The binder covers a mostly helical surface of a 3'-5' exonuclease from Escherichia coli, where alanines and larger nonpolar side chains lie between glutamates on one side and arginines on the other. It is a minibinder of 82 residues. All structures and outcomes described here are computed predictions, plausible but not verified by measurement.

Target sequence: MNHLMIDTETLGTGPDAAIFAIGAVFFDPFTGKLGKQFEKLIDPEDSERNGGTVNAATAIWWAGQSVEARACLRNAEGTELAAVTEFLAFISRNMHDESPGKALTVWCKGASFDFPILKSAITRTVGEKSIPWCYWDERCARPLIDMA

Starting binder: MSEKEQAVENLKEIVELLKESKADGFADKDQFRLLLMVALKIVAENPEASGYLDEISDLLADSDDPEIKEGKRKVDEVIARR

The predicted pose of the binder on its target:
């Protein structure tokens, strides 16, 4: 599988928002079959320390949610650098083993804000050159969801 | 609403959420850390609203939990610098 759905949890909607979770799953876009999964929680204070921005209203909204709705914040003690490093290793390992010689296609539900936020997190931790896809490999899942 | 008015409204909501959390000893530590982080950020950007930190400090005063005590220490440090 060479298609990866990515989701982030953030404390804002700006392009440099602080993040507190990265989730990803490989999938086949023709069959809908799911492949390897990744999830890593991030201490949002660490993300802010690295230059991620916190929107006060967004953070208060999260604080007002139920414990179940905030499950990804529970025990989110890891660093952004570690999470990004593990995420990139997850991509590299699975592309090498399962899709040799194929390009990676990445998907987000809100590509106009999810991709900038994720790329900002990669850039401020490990550097822009570590992003393993090009902008033309980016897909938005929202139009497909809305057509259903 | 102005940025200063929004800062006050946000601090009021943080205080209310902390009052609710105090009832079970701030058991939800992730909520506590988030609320405290945001309160300190708002006051840093709007020093005239720092009076809300006195109220937050009072809410944290009776806890024996090390994390809540550290949070109170951070708040009191900002209060002392006024």
């Amino acid at each position: 599988m060479n298609h990866l759905m990515i989701d982030t949890e953030t404390l804002g909607t700006g392009p440099d928002a602080a993040i507190f979770a990265i989730g990803a799953v490989f999938f086949d876009p023709f069959t809908g079959k799911l492949g390897k999964q990744f999830e890593k929680l991030i201490d949002p204070e660490d993300s802010e320390r690295n230059g991620g921005t916190v929107n006060a209203a967004t953070a208060i909204w999260w604080a007002g949610q139920s414990v179940e709705a905030r499950a990804c914040l529970r025990n989110a003690e890891g660093t952004e650098l570690a999470a990004v490093t593990e995420f990139l290793a997850f991509i590299s390992r699975n592309m090498h083993d399962e899709s040799p010689g194929k390009a990676l296609t990445v998907w987000c539900k809100g590509a106009s804000f999810d991709f900038p936020i994720l790329k900002s997190a990669i850039t401020r931790t490990v550097g822009e050159k570590s992003i393993p896809w090009c902008y033309w490999d980016e897909r938005c899942a929202r139009p497909l969801i809305d057509m259903a | 609403m102005s940025e200063k008015e929004q800062a006050v409204e946000n601090l009021k909501e943080i205080v209310e959420l902390l009052k609710e959390s105090k009832a079970d000893g701030f058991a939800d530590k992730d909520q506590f850390r988030l609320l405290l982080m945001v309160a300190l950020k708002i006051v840093a950007e709007n020093p005239e609203a720092s009076g809300y930190l006195d109220e937050i400090s009072d809410l944290l005063a009776d806890s024996d939990d090390p994390e809540i005590k550290e949070g109170k220490r951070k708040v009191d440090e900002v209060i002392a610098r006024r």

At the start, the binder's first helix lies against target Ile60 and Gly64. Its second helix covers the stretch from target Val54 to Ala63 and also reaches Leu11 and Glu45. Between these helices, binder Asp28 forms a salt bridge with target Arg70. Each candidate is made from, and compared with, the best design so far, called the reference.

## Candidate 1

Is it worth changing binder Met37 to Phe and Lys74 to Arg?

Probably, yes: a gain in binding is predicted. On the second helix, Phe37 keeps methionine's contacts with target Glu45 and Val54 and adds Glu48. On the fourth, Arg74 forms a salt bridge with target Glu45, where lysine has no lasting partner. Binder Lys41 also pairs with target Glu48, while binder Leu34 leaves target Leu11. The broad ring and the new charge pairs may both help, but their shares cannot be separated. Both mutations are carried forward.

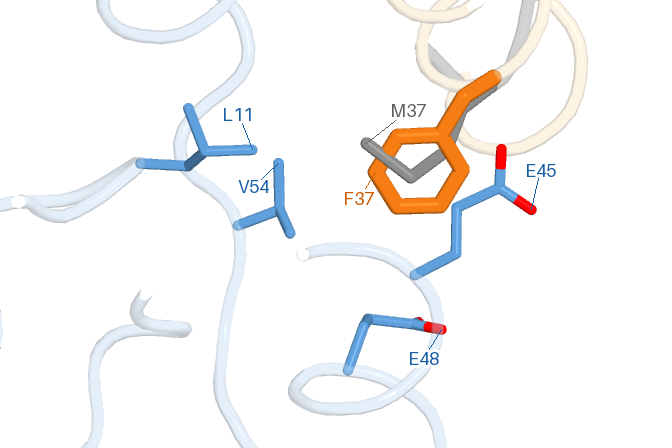
Met37 to Phe, with the old side chain in gray, the new one in orange, and target Leu11, Glu45, Glu48 and Val54 in blue. Only one of the repeated predictions is pictured each time, with dashes for its possible hydrogen bonds; a bond that most other predictions lack is treated as absent in the text.

## Candidate 2

Would Glu13 to Gln hurt the binder's grip on the target?

No, predicted binding holds steady. Glu13, on the first helix, rests against target Ile60, whereas glutamine only grazes it. Neither the charge nor that contact seems to matter much. The reference stays.

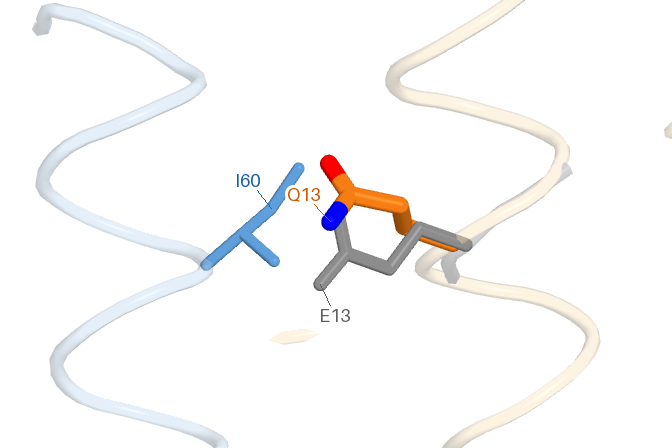
Binder Glu13 to Gln beside target Ile60.

## Candidate 3

Can a binder with Ile14 to Phe out-bind the reference?

No, it is predicted to fall far short. Either side chain touches target Ile60 from the first helix, but binder Val38 and Ile42 now lose target Ala56. New contacts from binder Asn10, Asp30 and Gln31 to target Ala56, Arg74 and Arg70, respectively, do not compensate. The larger ring may keep the second helix from seating closely. Ile14 is retained.

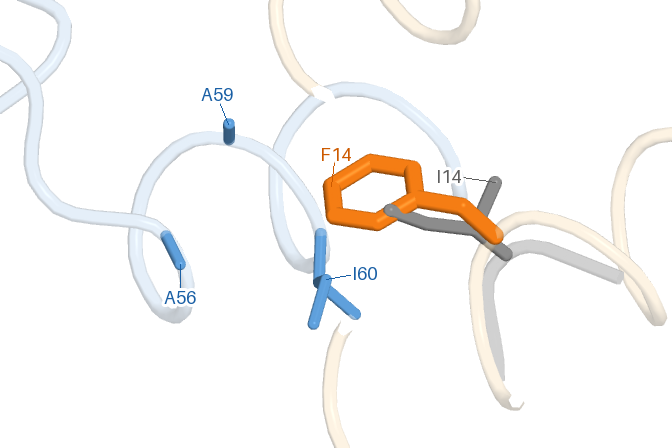
Binder Ile14 to Phe with target Ala56, Ala59 and Ile60.

## Candidate 4

Does changing binder Glu13 to Gln and Lys41 to Gln damage the interface?

No, binding is expected to hold. Position 13 still touches target Ile60. On the second helix, Gln41 gives up lysine's salt bridge to target Glu48 and its contact with Val54, but lies against Glu48. Binder Phe37 gains target Pro44, and binder Val38 gains target Ala59. The salt bridge appears dispensable, or else the added packing offsets its loss. Neither mutation is kept.

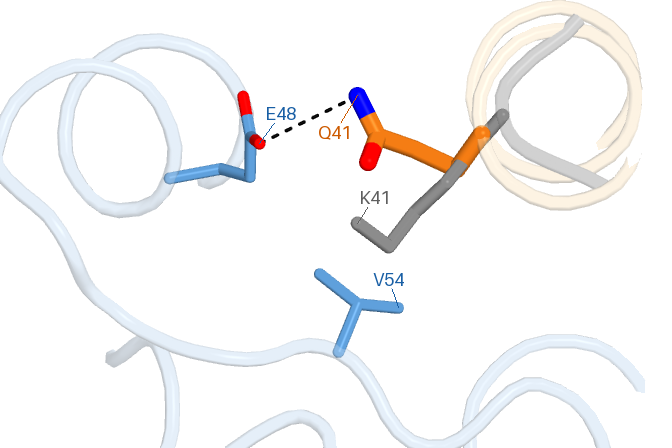
Binder Lys41 to Gln near target Glu48 and Val54.

## Candidate 5

What is the predicted effect on binding of binder Arg33 to Asn with Leu34 to Phe?

Decline, and a large one. Both sit on the second helix, where Asn33 loses only a glancing contact with target Glu45. Leu34 nestles against target Ala59, Trp62 and Ala63; phenylalanine keeps the alanines and reaches Leu11 and Leu73, but loses Trp62. Binder Gln31 also loses its packing against target Ala63, though binder Val38 gains Ala59. A poorly fitting ring is a plausible cause, but the mutations are not tested apart. Both are dropped.

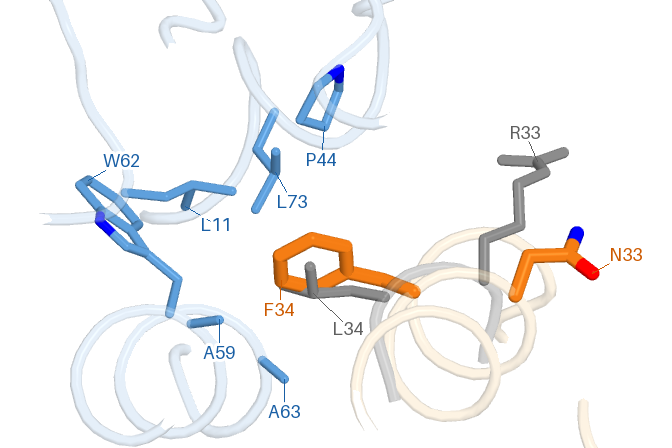
Binder Leu34 to Phe and Arg33 to Asn with target Leu11, Pro44, Ala59, Trp62, Ala63 and Leu73.

## Candidate 6

Is Leu17 to Tyr worth making in the binder?

Probably so, since modelled binding improves. In the reference, Leu17 on the first helix only brushes target Ile60. Tyrosine lies against both Ile60 and Gly64, and binder Leu34 regains target Leu11. Glycine has no side chain, so it likely leaves a flat patch that an aromatic ring can cover. Tyr17 joins the reference.

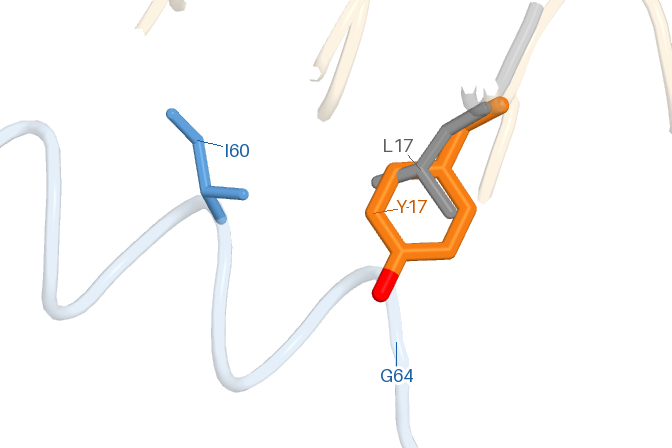
Binder Leu17 to Tyr beside target Ile60 and Gly64.

## Candidate 7

Would Asp28 to Met with Leu34 to Tyr loosen the binder's hold?

Yes, weaker binding is predicted. Met28 trades the salt bridge with target Arg70 for contact with Val67. Tyr34 reaches target Leu73 and hydrogen-bonds to the Ala63 backbone, but loses Leu11 and Trp62. Among other shifts, binder Tyr17 exchanges target Ile60 for Ala63, and binder Asp30 pairs with target Arg70. Either the uncharged loop residue or the bulky ring could be responsible. The reference is unchanged.

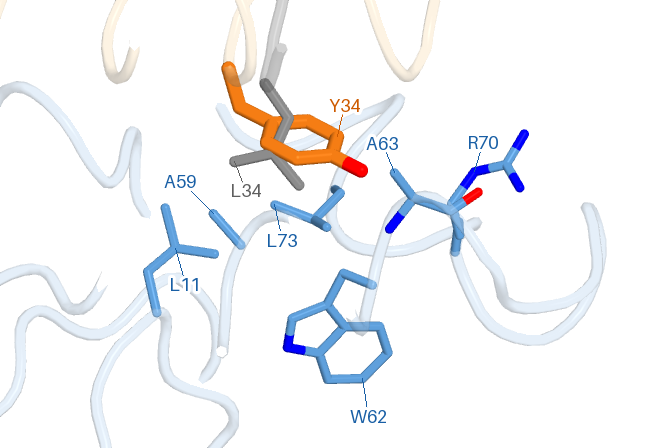
Binder Leu34 to Tyr among target Leu11, Ala59, Trp62, Ala63, Arg70 and Leu73.

## Candidate 8

Can a binder carrying Asp30 to Glu beat the reference?

No, its computed binding falls short. Asp30, early in the second helix, lies against target Leu73 and Arg74, and glutamate keeps only the latter. Because the charge is the same, the extra methylene probably makes for a poorer fit at this edge of the site. Asp30 stays.

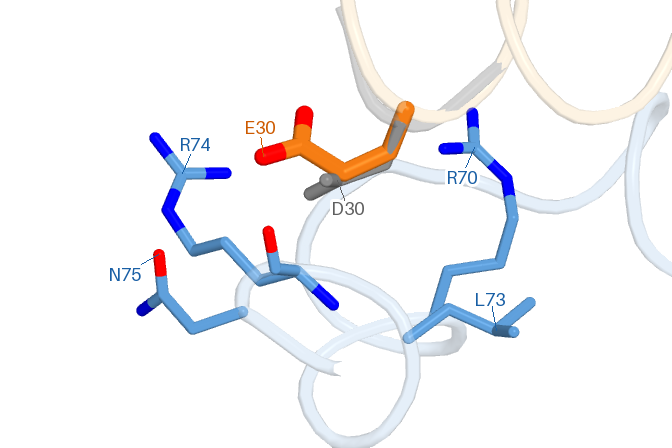
Binder Asp30 to Glu near target Arg70, Leu73, Arg74 and Asn75.

## Candidate 9

Is the interface damaged by binder Gln31 to Arg with Lys41 to Gln?

Yes, binding is expected to suffer. On the second helix, Arg31 preserves glutamine's packing and backbone hydrogen bond with target Ala63, but brings a positive charge up against target Arg70. Gln41 swaps its salt bridge with target Glu48 for a hydrogen bond and loses Val54. Since Gln41 is tolerated in candidate 4, repulsion between the arginines is the likelier cause. Neither mutation is adopted.

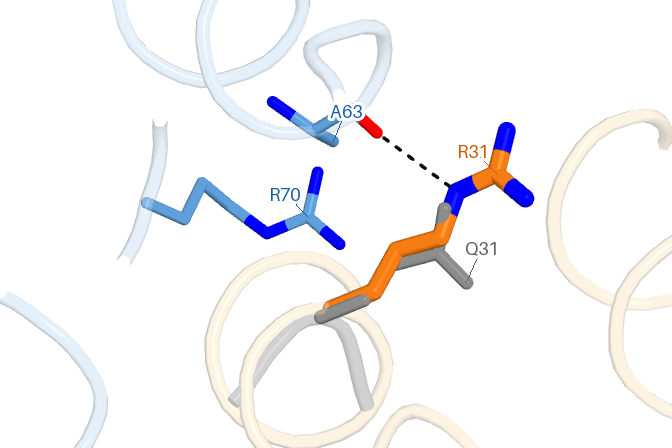
Binder Gln31 to Arg with target Ala63 and Arg70.

## Candidate 10

What verdict describes predicted binding after binder Asn10 to Leu and Arg74 to Lys?

Weaker. On the first helix, Leu10 keeps target Ile60 and adds Ala57, but binder Lys74 loses the salt bridge with target Glu45. Binder Asp30 and Leu34 also lose target Leu73 and Leu11, respectively, while binder Val38 gains Ile60. Arginine's longer reach may be valuable, consistent with candidate 1, although neither candidate isolates it. The reference stands.

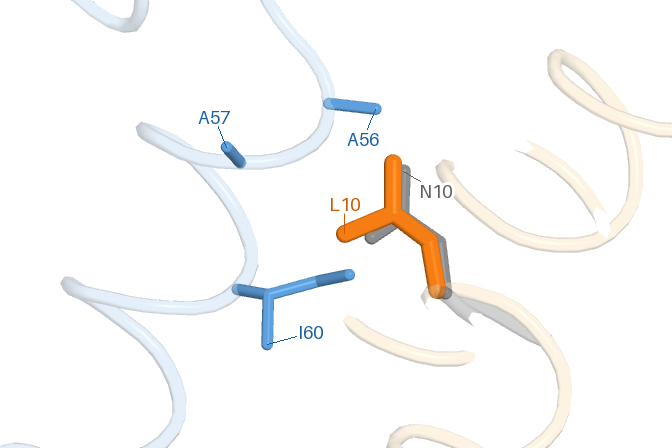
Binder Asn10 to Leu beside target Ala56, Ala57 and Ile60.

## Candidate 11

Would binder Leu34 to Met be worthwhile?

Probably not; binding is predicted to fall sharply. Methionine keeps target Leu11, Ala59 and Ala63 but exchanges Trp62 for Leu73, which binder Asp30 no longer touches. Phenylalanine and tyrosine make the same exchange, and here no second mutation clouds the result. Leucine's branched shape seems to fit against target Trp62 in a way that nonpolar character alone cannot supply. Leu34 is kept.

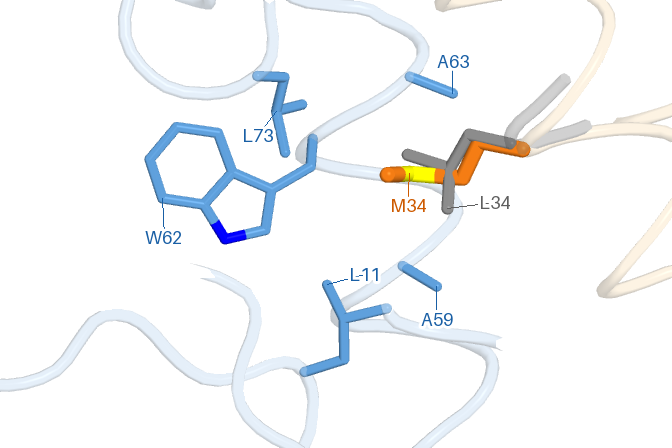
Binder Leu34 to Met among target Leu11, Ala59, Trp62, Ala63 and Leu73.

## Candidate 12

Would Asp28 to Gln with Asp30 to Gln hurt the binder's grip?

Yes, modelled binding is much weaker. Gln28 touches target Val67 instead of pairing with Arg70. Gln30 keeps target Leu73 and Arg74 and even adds a hydrogen bond to the latter's backbone, while binder Gln31 gains target Arg70. Removing negative charges beside these arginines probably costs more than the new contacts return. Both aspartates remain.

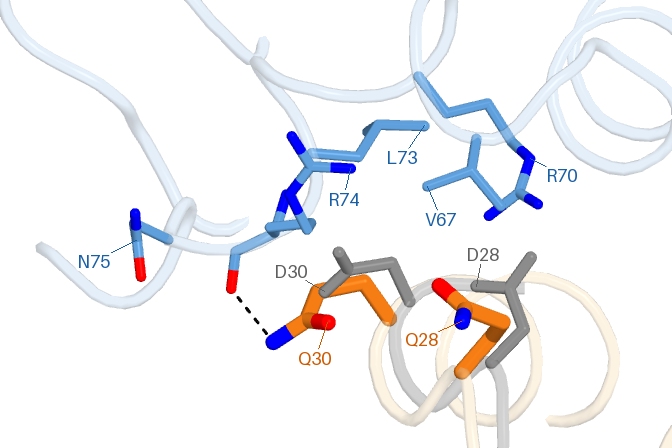
Binder Asp28 to Gln and Asp30 to Gln with target Val67, Arg70, Leu73, Arg74 and Asn75.

## Candidate 13

Can Phe37 to Val make the binder outperform the reference?

No, it is predicted to bind less well. The ring spans target Glu45, Glu48 and Val54, whereas valine scarcely reaches Glu45. Binder Arg74 also loses its salt bridge to that glutamate, and binder Asp30 and Leu34 lose target Leu73 and Leu11. A large side chain here may both cover the surface and steady neighbouring contacts. Phe37 stays.

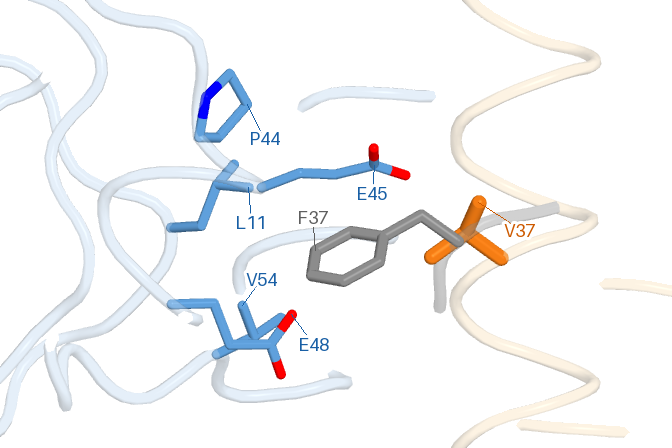
Binder Phe37 to Val with target Leu11, Pro44, Glu45, Glu48 and Val54.

## Candidate 14

Do binder Lys41 to Leu, Ala44 to Lys and Ile68 to Val together damage the interface?

No, binding is expected to benefit. Leu41 gives up the salt bridge but lies against both target Glu48 and Val54. Binder positions 44, on the second helix, and 68, on the fourth, have no persistent target contact before or after. Binder Asp30 and Leu34 lose target Leu73 and Leu11, so those contacts appear nonessential. Nonpolar packing by Leu41 is a plausible explanation, though the other mutations could act indirectly. All three enter the reference.

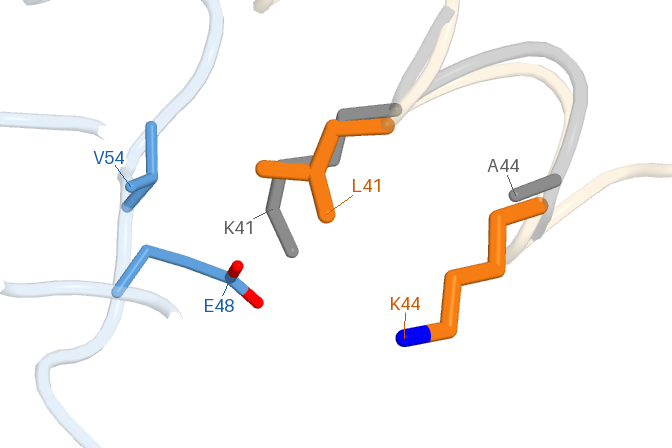
Binder Lys41 to Leu and Ala44 to Lys with target Glu48 and Val54.

## Candidate 15

What do binder Asp30 to Glu, Leu35 to Phe and Leu41 to Lys mean for predicted binding?

Decline, by a wide margin. Glu30 still touches target Arg74, Phe35 on the second helix adds target Ile60 to Ala63, and Lys41 restores the salt bridge with target Glu48. These contacts do not explain the loss. Glu30 is unfavorable alone in candidate 8, but the share of each mutation here is unknown. None is kept.

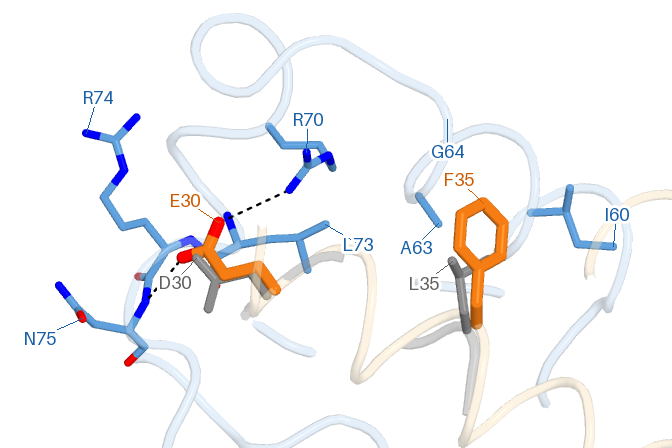
Binder Asp30 to Glu and Leu35 to Phe with target Ile60, Ala63, Gly64, Arg70, Leu73 and Arg74.

## Candidate 16

Is it worth combining Tyr17 to His with Asp30 to Thr in the binder?

Probably not, as a steep fall in binding is predicted. His17 loses target Ile60 and Gly64, and Thr30 meets target Gly23 instead of Arg74. The whole binder shifts on the target, suggesting that one or both original residues help to position it. The reference keeps both.

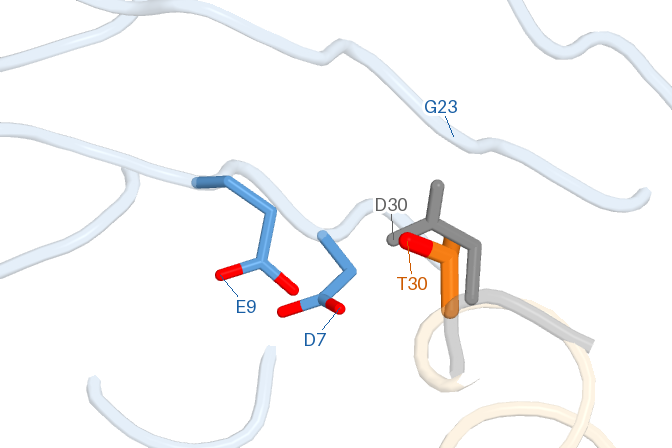
Binder Asp30 to Thr, with the old binder laid onto the new pose, near target Asp7, Glu9 and Gly23.

## Candidate 17

Would Glu13 to Gln with Val38 to Thr weaken the binder's hold?

No, computed binding stays about level. Position 13 still meets target Ile60, while Thr38 on the second helix keeps target Ala56 and adds Ala59. Threonine resembles valine in size and branching, which may explain the tolerance. Neither mutation is carried forward.

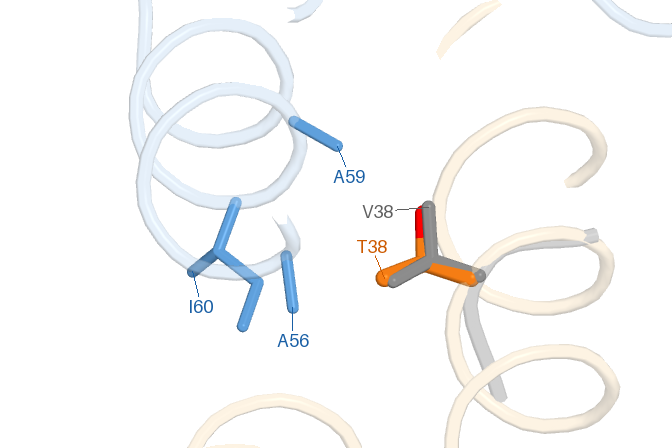
Binder Val38 to Thr with target Ala56, Ala59 and Ile60.

## What the target wants

The best design overall is candidate 14, which has a confidently modelled interface and is predicted to bind far better than the start. It carries Leu17 to Tyr, Met37 to Phe, Lys41 to Leu, Ala44 to Lys, Ile68 to Val and Lys74 to Arg.

Final binder: MSEKEQAVENLKEIVEYLKESKADGFADKDQFRLLLFVALLIVKENPEASGYLDEISDLLADSDDPEVKEGKRRVDEVIARR

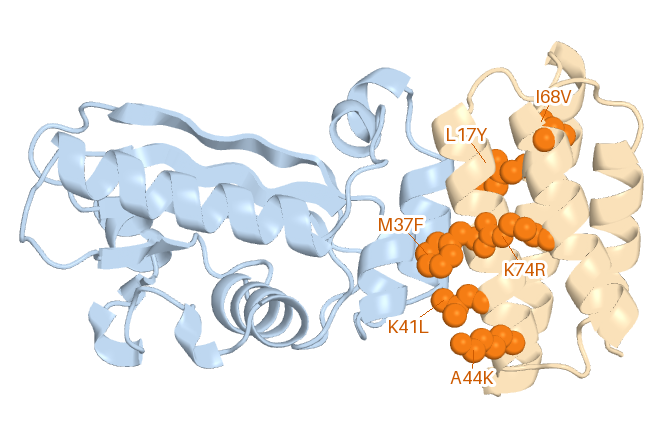
The final complex, with the target in pale blue, the binder in pale orange, and side chains that differ from the start as orange spheres.

At the centre, the predictions favor closely fitting nonpolar side chains: binder Leu34 against target Ala59, Trp62 and Ala63, binder Ile14 against target Ile60, and the ring of binder Tyr17 over target Ile60 and Gly64. Toward the acidic side, they favor binder Phe37 across target Glu45, Glu48 and Val54. Binder Leu41 beside it and binder Arg74 paired with target Glu45 also look useful, though only combined mutations support them.

On the basic side, the predictions favor binder Asp28 and Asp30 facing target Arg70 and Arg74, with neutral binder Gln31 hydrogen-bonding to the backbone of target Ala63. The binder tolerates glutamine at 13 and threonine at 38. The predictions argue against a bulky ring at 14, methionine or aromatics at 34, a small side chain at 37, a positive charge at 31, lengthening Asp30, and neutralizing the pair of aspartates.